# Interface swaps in an antibody Fv against a bacterial TfoX N-terminal domain-containing protein

Target, the TfoX N-terminal domain-containing protein: MPYDEQLARRVRPLMALRRGFSEKKMFGGVAYFLDGNLCVGVSKDSLIVRVGLDAYEAALREPHVTTFGPVKRVMRGWVLVCPGGLEQLGSIRSWVERGVEFVETLPPK

Starting Fv: VH: QVQLQQSGPRLVRPSQTLSLTCAISGDSITSRKVDWSWIRQSPSRGLEWLGRTYYRDRWLNYYAVSVKSRITVNPDTSRNQFTLQLNSVTPEDTALYYCARAGSSTSYPSVFAYWGQGTLVTVSS VL: QSALTQPASVSGSPGQSITISCTGTSSDIGITDFVSWYQQHPDKAPKVLLYDVTKRPSGVSSRFSGSKSGNTASLTISGLQAEDQADYHCSSPAEGGLTVFGGGTKLTVL

Predicted starting complex, target first:
Amino acid sequence: MPYDEQLARRVRPLMALRRGFSEKKMFGGVAYFLDGNLCVGVSKDSLIVRVGLDAYEAALREPHVTTFGPVKRVMRGWVLVCPGGLEQLGSIRSWVERGVEFVETLPPK
Amino acid sequence: QVQLQQSGPRLVRPSQTLSLTCAISGDSITSRKVDWSWIRQSPSRGLEWLGRTYYRDRWLNYYAVSVKSRITVNPDTSRNQFTLQLNSVTPEDTALYYCARAGSSTSYPSVFAYWGQGTLVTVSS
Amino acid sequence: QSALTQPASVSGSPGQSITISCTGTSSDIGITDFVSWYQQHPDKAPKVLLYDVTKRPSGVSSRFSGSKSGNTASLTISGLQAEDQADYHCSSPAEGGLTVFGGGTKLTVL
């Protein structure tokens, strides 16, 4: 499996049918969009979250959070939340809501 | 305090256009995280969501399949209001019409917490 | 034909508990937790009772509770009171950016 389908099953209900919701296979996994802007996704065993530039450095300092993207082309404003950061009850919902909060400030694509 | 105040004619002849206005106070029509809807109610159909508009640096619209060919929801930012236009009405469009605001939180896209006072529109000759 | 199916009416006596069902599909209730319930007294606009299946807005009595299993959401009213006599509506987002309502349930308190 190229990504954790159990994690995706836990994430999808938190995104599905929000305003402007769509989903697409990408990054070797699945991505969830609001009005054409990628909000969160599942890649391998980790959660991709678009937190935006203002929240980026603070999010990276949290435990189990790392950069997203290739080493030579790190995507600033995007973080990868590794499995340790998703273990506690409500952690996935909290991260999803952080992505939604940012993405809802963006114009549609 | 968010308030929605409706206005418009209460009698419309068949084949004409039904037009209603919803004026917003205590909020901006361009507020992020919310959308603006028209919902109608009749004894035979209950509550029926007709459509929504919302602003994300441009206006986005979604309409119920049953009325999609006849409906337009128009925002007016200068007056902080939005209108319903329903073309080619028949007596089956007789209903109590509400405007409503949904959203205000990142956790729920469809909660209608604020409603206008309602306008009973009769479609008859 | 409403997209969500509710019983047309339900009744109970003061102090009893009653449950109102709302059945949809895998294109609405079955894939989302954004189910809401509204109470409507005669000649008034609907008022939010529950959102996100189980959550109550401030000011709504804990006698109102909600649940969901599969494609069916349920509203339970415990300790039934005369003022609970009203119409009750369920709602869900649906695929395609749409919103759907149930047909409504008239609750009579005997």

Binder residues are marked HC (heavy chain) or LC (light chain), and unmarked residues belong to the target. Numbering is sequential along each chain.

The site combines exposed nonpolar side chains with charged ones. In the starting design, the LC covers the helical residues A16 and L17 and reaches R18 in the following loop. The HC surrounds R19 and extends to D35, E101 and the stretch from T105 to P108.

All structures and outcomes here are computed predictions, not measurements. Each variant is built on and compared with the current lead, initially the starting design.

## 1. HC 57 and LC 94

Swapping D to L at HC position 57 and A to E at LC position 94 seems, by prediction, strongly unfavorable to binding. In the lead, HC D57 rests against P107 and LC A94 grazes L17. The swaps remove a charge beside the proline and add one near the leucine. The variant cannot be placed reliably on the target, and neither swap can be singled out. Both are dropped.

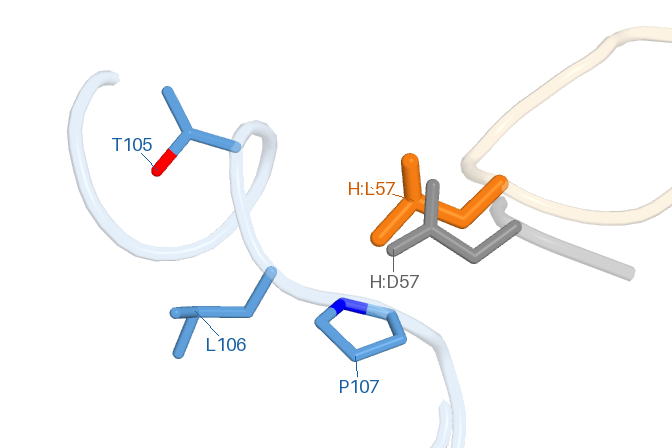
D to L at HC position 57 near T105, L106 and P107, with the old side chain gray, the new one orange and target residues blue. The close-ups each come from a single predicted structure, whose polar contacts are dashed; some don't hold up in repeat predictions, and the text doesn't count them.

## 2. HC 54 and HC 57

When Y to N at position 54 and D to E at position 57 enter the HC, predicted affinity falls sharply. HC Y54 lies against R19 and hydrogen-bonds to target D35, while HC D57 meets P107. Asparagine is probably too short to do the tyrosine's work, but the variant's pose is uncertain and the longer glutamate may also contribute. The lead stands.

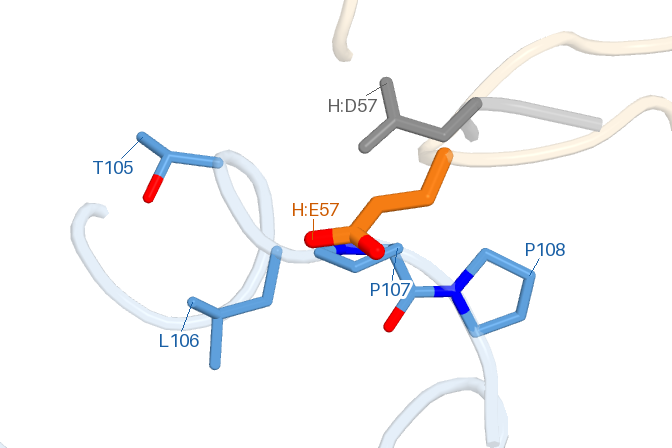
D to E at HC position 57 near T105 through P108, with the variant laid onto the earlier pose.

## 3. HC 35 and LC 93

In the model, D to Q at HC position 35 with P to W at LC position 93 leaves the binder about as sticky as before. HC D35 forms a salt bridge with R19, and LC P93 contacts L17. The variant docks differently: HC Q35 only brushes P107 and P108, while LC W93 lies against L106 and P107 and hydrogen-bonds to the T105 backbone. This arrangement offers no clear advantage and is not kept.

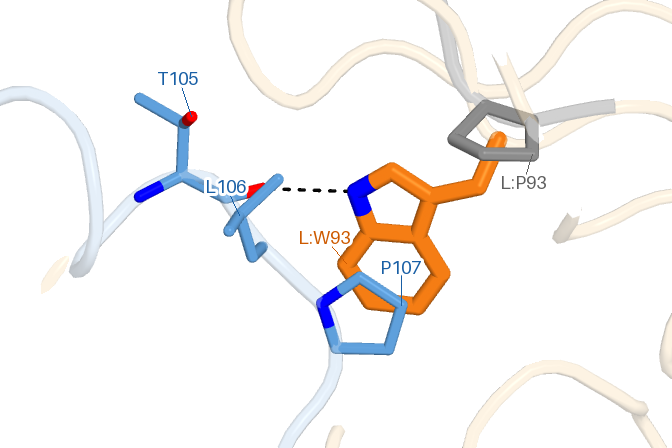
P to W at LC position 93 near T105, L106 and P107, with the old binder laid onto the new pose.

## 4. HC 34 and LC 32

The computed verdict on V to Q at HC position 34 with T to W at LC position 32 is greatly reduced binding. HC V34 hydrogen-bonds through its backbone to R19. LC T32 touches L17 and hydrogen-bonds to the A16 backbone. Tryptophan may fit poorly in the threonine's place, though no dependable pose shows which swap matters. Neither is retained.

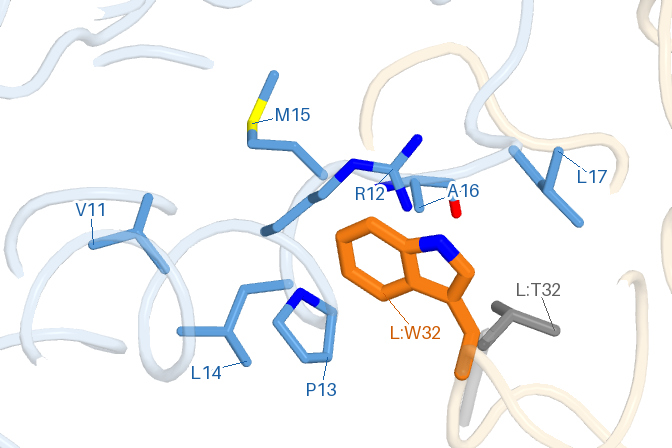
T to W at LC position 32 near V11 through L17, with the variant laid onto the earlier pose.

## 5. LC 34 and LC 93

The variant with F to Y at LC position 34 and P to A at LC position 93 is predicted to bind less tightly than the current lead. LC F34 sits against R18, and LC P93 against L17. Adding a hydroxyl or removing the proline ring could disturb this packing, but the variant's placement is too uncertain to tell. The lead is unchanged.

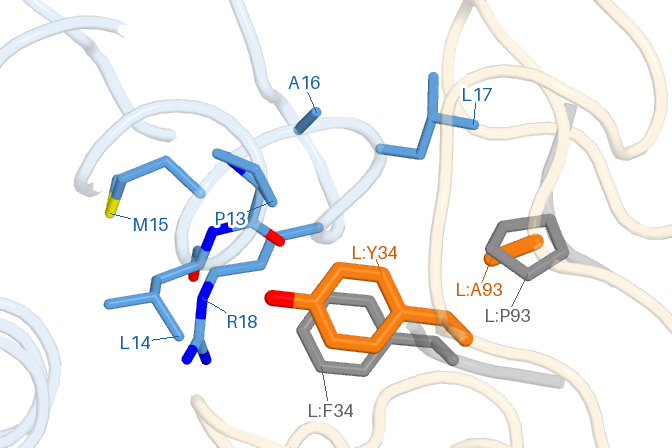
F to Y at LC position 34 and P to A at LC position 93 near P13 through R18, with the variant laid onto the earlier pose.

## 6. HC 32 and LC 34

Placing R to K at HC position 32 and F to D at LC position 34 in the lead appears unfavorable to modelled binding. HC R32 contacts T105 and hydrogen-bonds to its backbone, and LC F34 leans on R18. Aspartate might in principle pair with that arginine, but it gives up the aromatic surface, and no trustworthy pose supports such pairing. Both swaps are discarded.

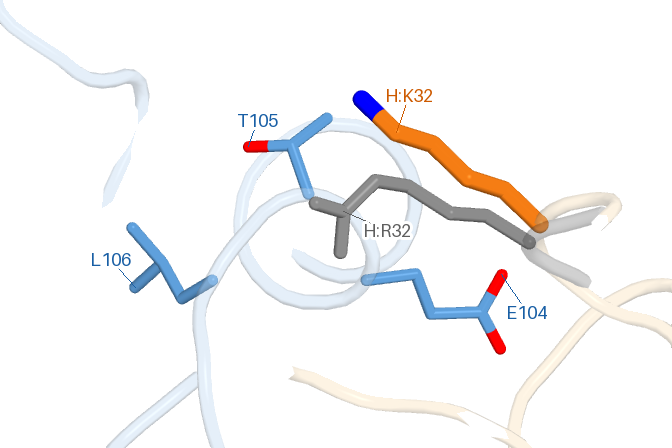
R to K at HC position 32 near E104, T105 and L106, with the variant laid onto the earlier pose.

## 7. HC 60 and LC 32

When the binder takes L to K at HC position 60 and T to I at LC position 32, expected affinity drops steeply. HC L60 offers P108 a nonpolar surface, which lysine would make charged. Isoleucine lacks the hydroxyl that lets LC T32 bond to the A16 backbone. Either change could matter, and the variant has no well-defined pose. The lead remains.

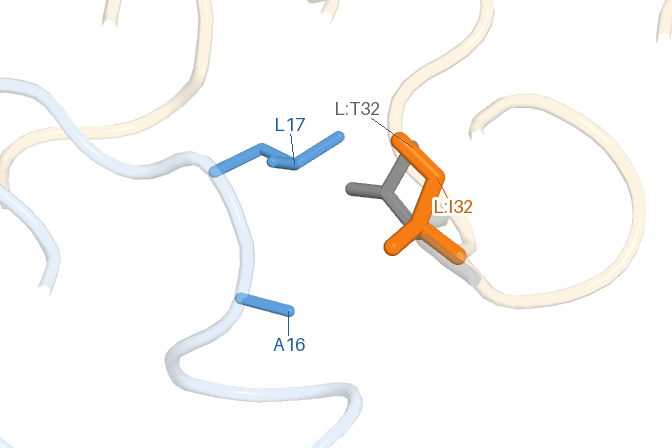
T to I at LC position 32 near A16 and L17, with the variant laid onto the earlier pose.

## 8. HC 57

On its own, D to Y at HC position 57 renders the modelled binder far less sticky. HC D57 contacts P107, and although aromatic rings often stack well on proline, this variant finds no convincing placement. Leucine, glutamate and tyrosine here all accompany large losses, suggesting that the loop needs a compact residue, though only tyrosine is tested alone. Aspartate stays.

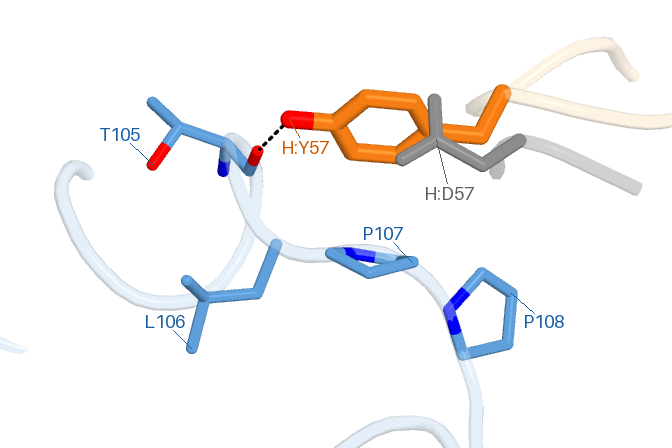
D to Y at HC position 57 near T105 through P108.

## 9. LC 30

For G to E at LC position 30, the predicted verdict is greatly improved binding. Neither residue contacts the target consistently, so direct contacts do not explain the gain. Elsewhere, HC R56 gains a hydrogen bond to the L106 backbone, LC D28 meets L17, and LC I31 moves from L17 to P13. Packing is lost between HC D35 and R19, and between HC L60 and P108. Replacing a flexible glycine may reshape the loop and adjust how the Fv sits. This variant becomes the current lead.

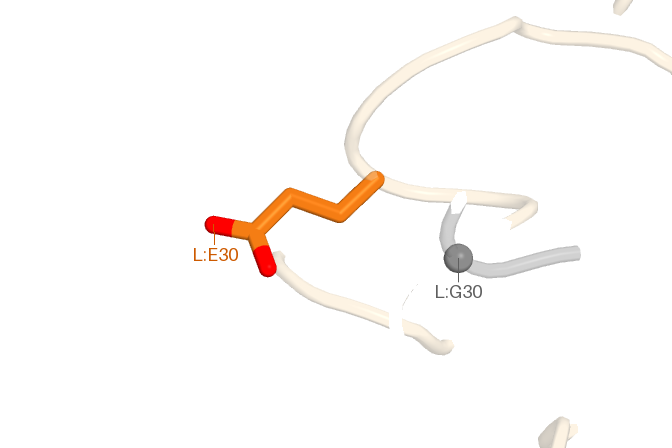
G to E at LC position 30, with the old binder laid onto the new pose and no target residue close enough to draw.

## 10. HC 106 and LC 28

With T to V at HC position 106 and D to M at LC position 28, the complex is predicted to be tighter than the lead's. HC V106 keeps the threonine's backbone hydrogen bond to R18 and its packing against E97 and E101, and adds V100. A methyl in place of a hydroxyl plausibly suits that nonpolar neighbor. LC M28 only skims L17, which LC D28 rested against, while LC S27 now reaches P13. The swaps cannot be credited separately, and both carry forward.

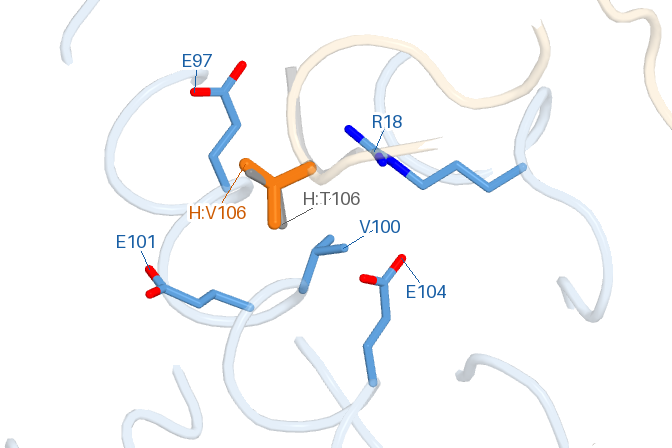
T to V at HC position 106 near R18, E97, V100, E101 and E104.

## 11. HC 54

In the current lead, Y to I at HC position 54 seems highly unfavorable to predicted binding. Isoleucine still touches R19 but cannot hydrogen-bond to target D35. Hydrogen bonds also disappear from HC R32 to E104, HC V34 to R19 and HC R56 to L106. HC S107 gains hydrogen bonding to E104, but HC R52 comes near the like-charged R19. The tyrosine's ring and hydroxyl together probably keep this region aligned. The swap is rejected.

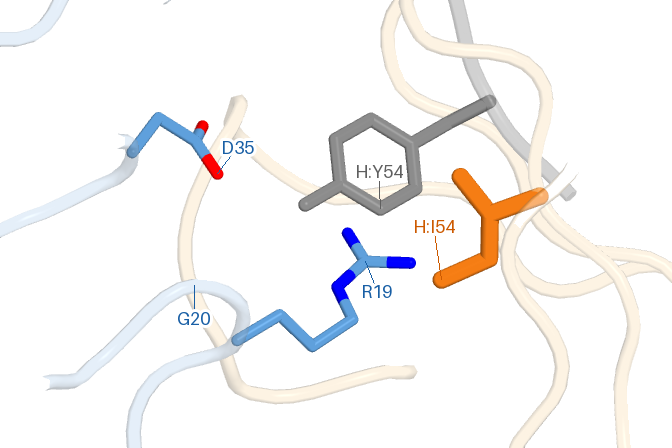
Y to I at HC position 54 near target R19, G20 and D35.

## 12. LC 27 and LC 95

When S to Y at position 27 and E to D at position 95 go into the LC, computed affinity falls a long way. LC S27 contacts P13, whereas the tyrosine rests on R9 and hydrogen-bonds to it. LC D95 preserves the glutamate's salt bridge with R12 and avoids the like-charged E23, but loses A16. HC V106 also leaves V100. The lost nonpolar packing may outweigh the gains, though neither swap is isolated. The lead is kept.

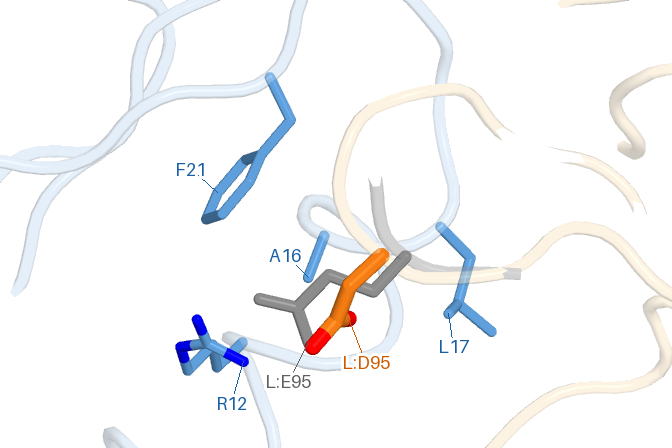
E to D at LC position 95 near R12, A16, L17 and F21.

## 13. LC 34

According to the prediction, F to W at LC position 34 makes the binder less sticky. In the current lead, LC F34 lies on L17, and tryptophan extends this to L14 and R18. LC I31 gains L14, and the LC T32 backbone bonds to R93. However, LC S27 leaves P13 and LC D33 stops packing against R93. Tyrosine and aspartate here also appear in weaker variants, so phenylalanine's particular size and nonpolar character may fit best. It stays.

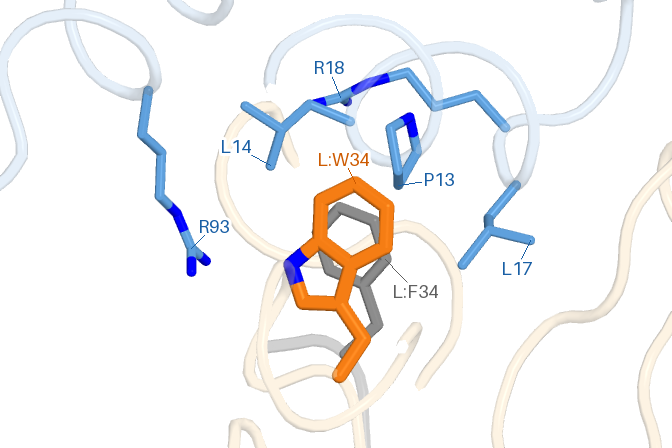
F to W at LC position 34 near P13, L14, L17, R18 and R93.

## 14. HC 56 and HC 104

The modelled verdict on R to K at HC position 56 with S to V at HC position 104 is improved binding. HC K56 keeps the arginine's P108 contact and salt bridge with target D35, packs against that aspartate, and adds a salt bridge with E104. It gives up the L106 hydrogen bond but no longer sits near the positive R19. HC V104 presses against R19, which serine scarcely reached, while HC D35 loses its salt bridge to that arginine. Better charge placement, added packing or both may explain the gain. Both swaps are kept.

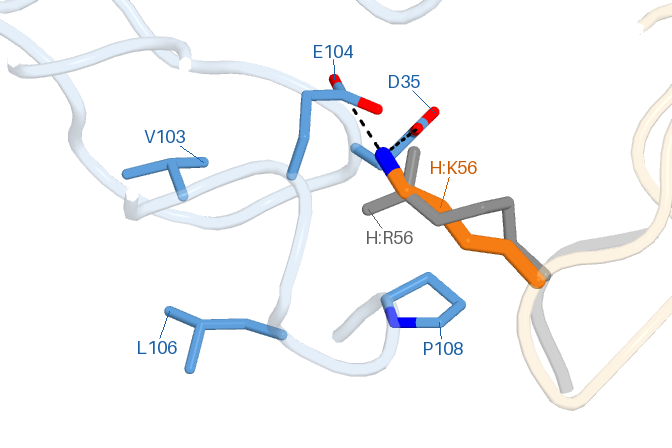
R to K at HC position 56 near target D35, V103, E104, L106 and P108.

## Final design and target preferences

Variant 14 is the best overall, with a confidently modelled interface and far better predicted binding than the start. Its HC carries R to K at position 56, S to V at position 104 and T to V at position 106. Its LC carries D to M at position 28 and G to E at position 30.

Final Fv: VH: QVQLQQSGPRLVRPSQTLSLTCAISGDSITSRKVDWSWIRQSPSRGLEWLGRTYYKDRWLNYYAVSVKSRITVNPDTSRNQFTLQLNSVTPEDTALYYCARAGVSVSYPSVFAYWGQGTLVTVSS VL: QSALTQPASVSGSPGQSITISCTGTSSMIEITDFVSWYQQHPDKAPKVLLYDVTKRPSGVSSRFSGSKSGNTASLTISGLQAEDQADYHCSSPAEGGLTVFGGGTKLTVL

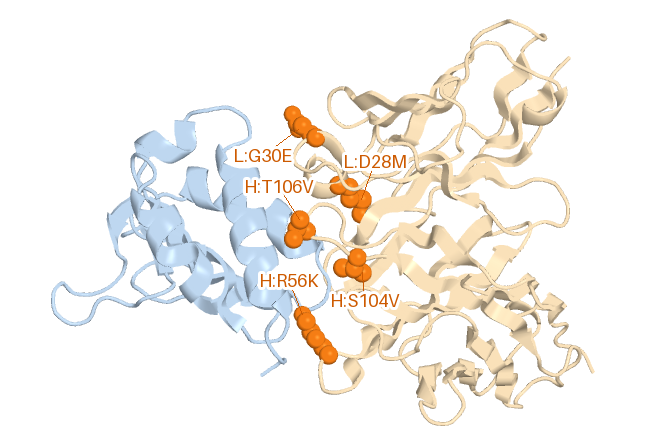
The whole final complex, with the target pale blue, the binder pale orange and side chains that differ from the start as orange spheres.

In the HC, the predictions favor enclosing R19 with HC Y54, a small nonpolar residue at HC 104 and the backbone of HC V34, with the tyrosine also bonding to target D35. They favor lysine at HC 56 between target D35 and E104, valine at HC 106 against V100, and aspartate at HC 57 beside P107. Support for the choices at HC 56, 104 and 106 comes only from paired swaps.

In the LC, they favor covering the P13, L14 and L17 patch with LC S27, I31, T32, F34 and P93, flanked by acidic LC D33 and LC E95 facing R93 and R12. Glutamate is strongly preferred to glycine at LC 30, despite making no lasting contact.

The predictions argue most clearly against isoleucine at HC 54, tyrosine at HC 57 and tryptophan at LC 34, and more tentatively against larger nonpolar residues at LC 32. On this surface, a bigger side chain that touches more of the target need not improve predicted binding.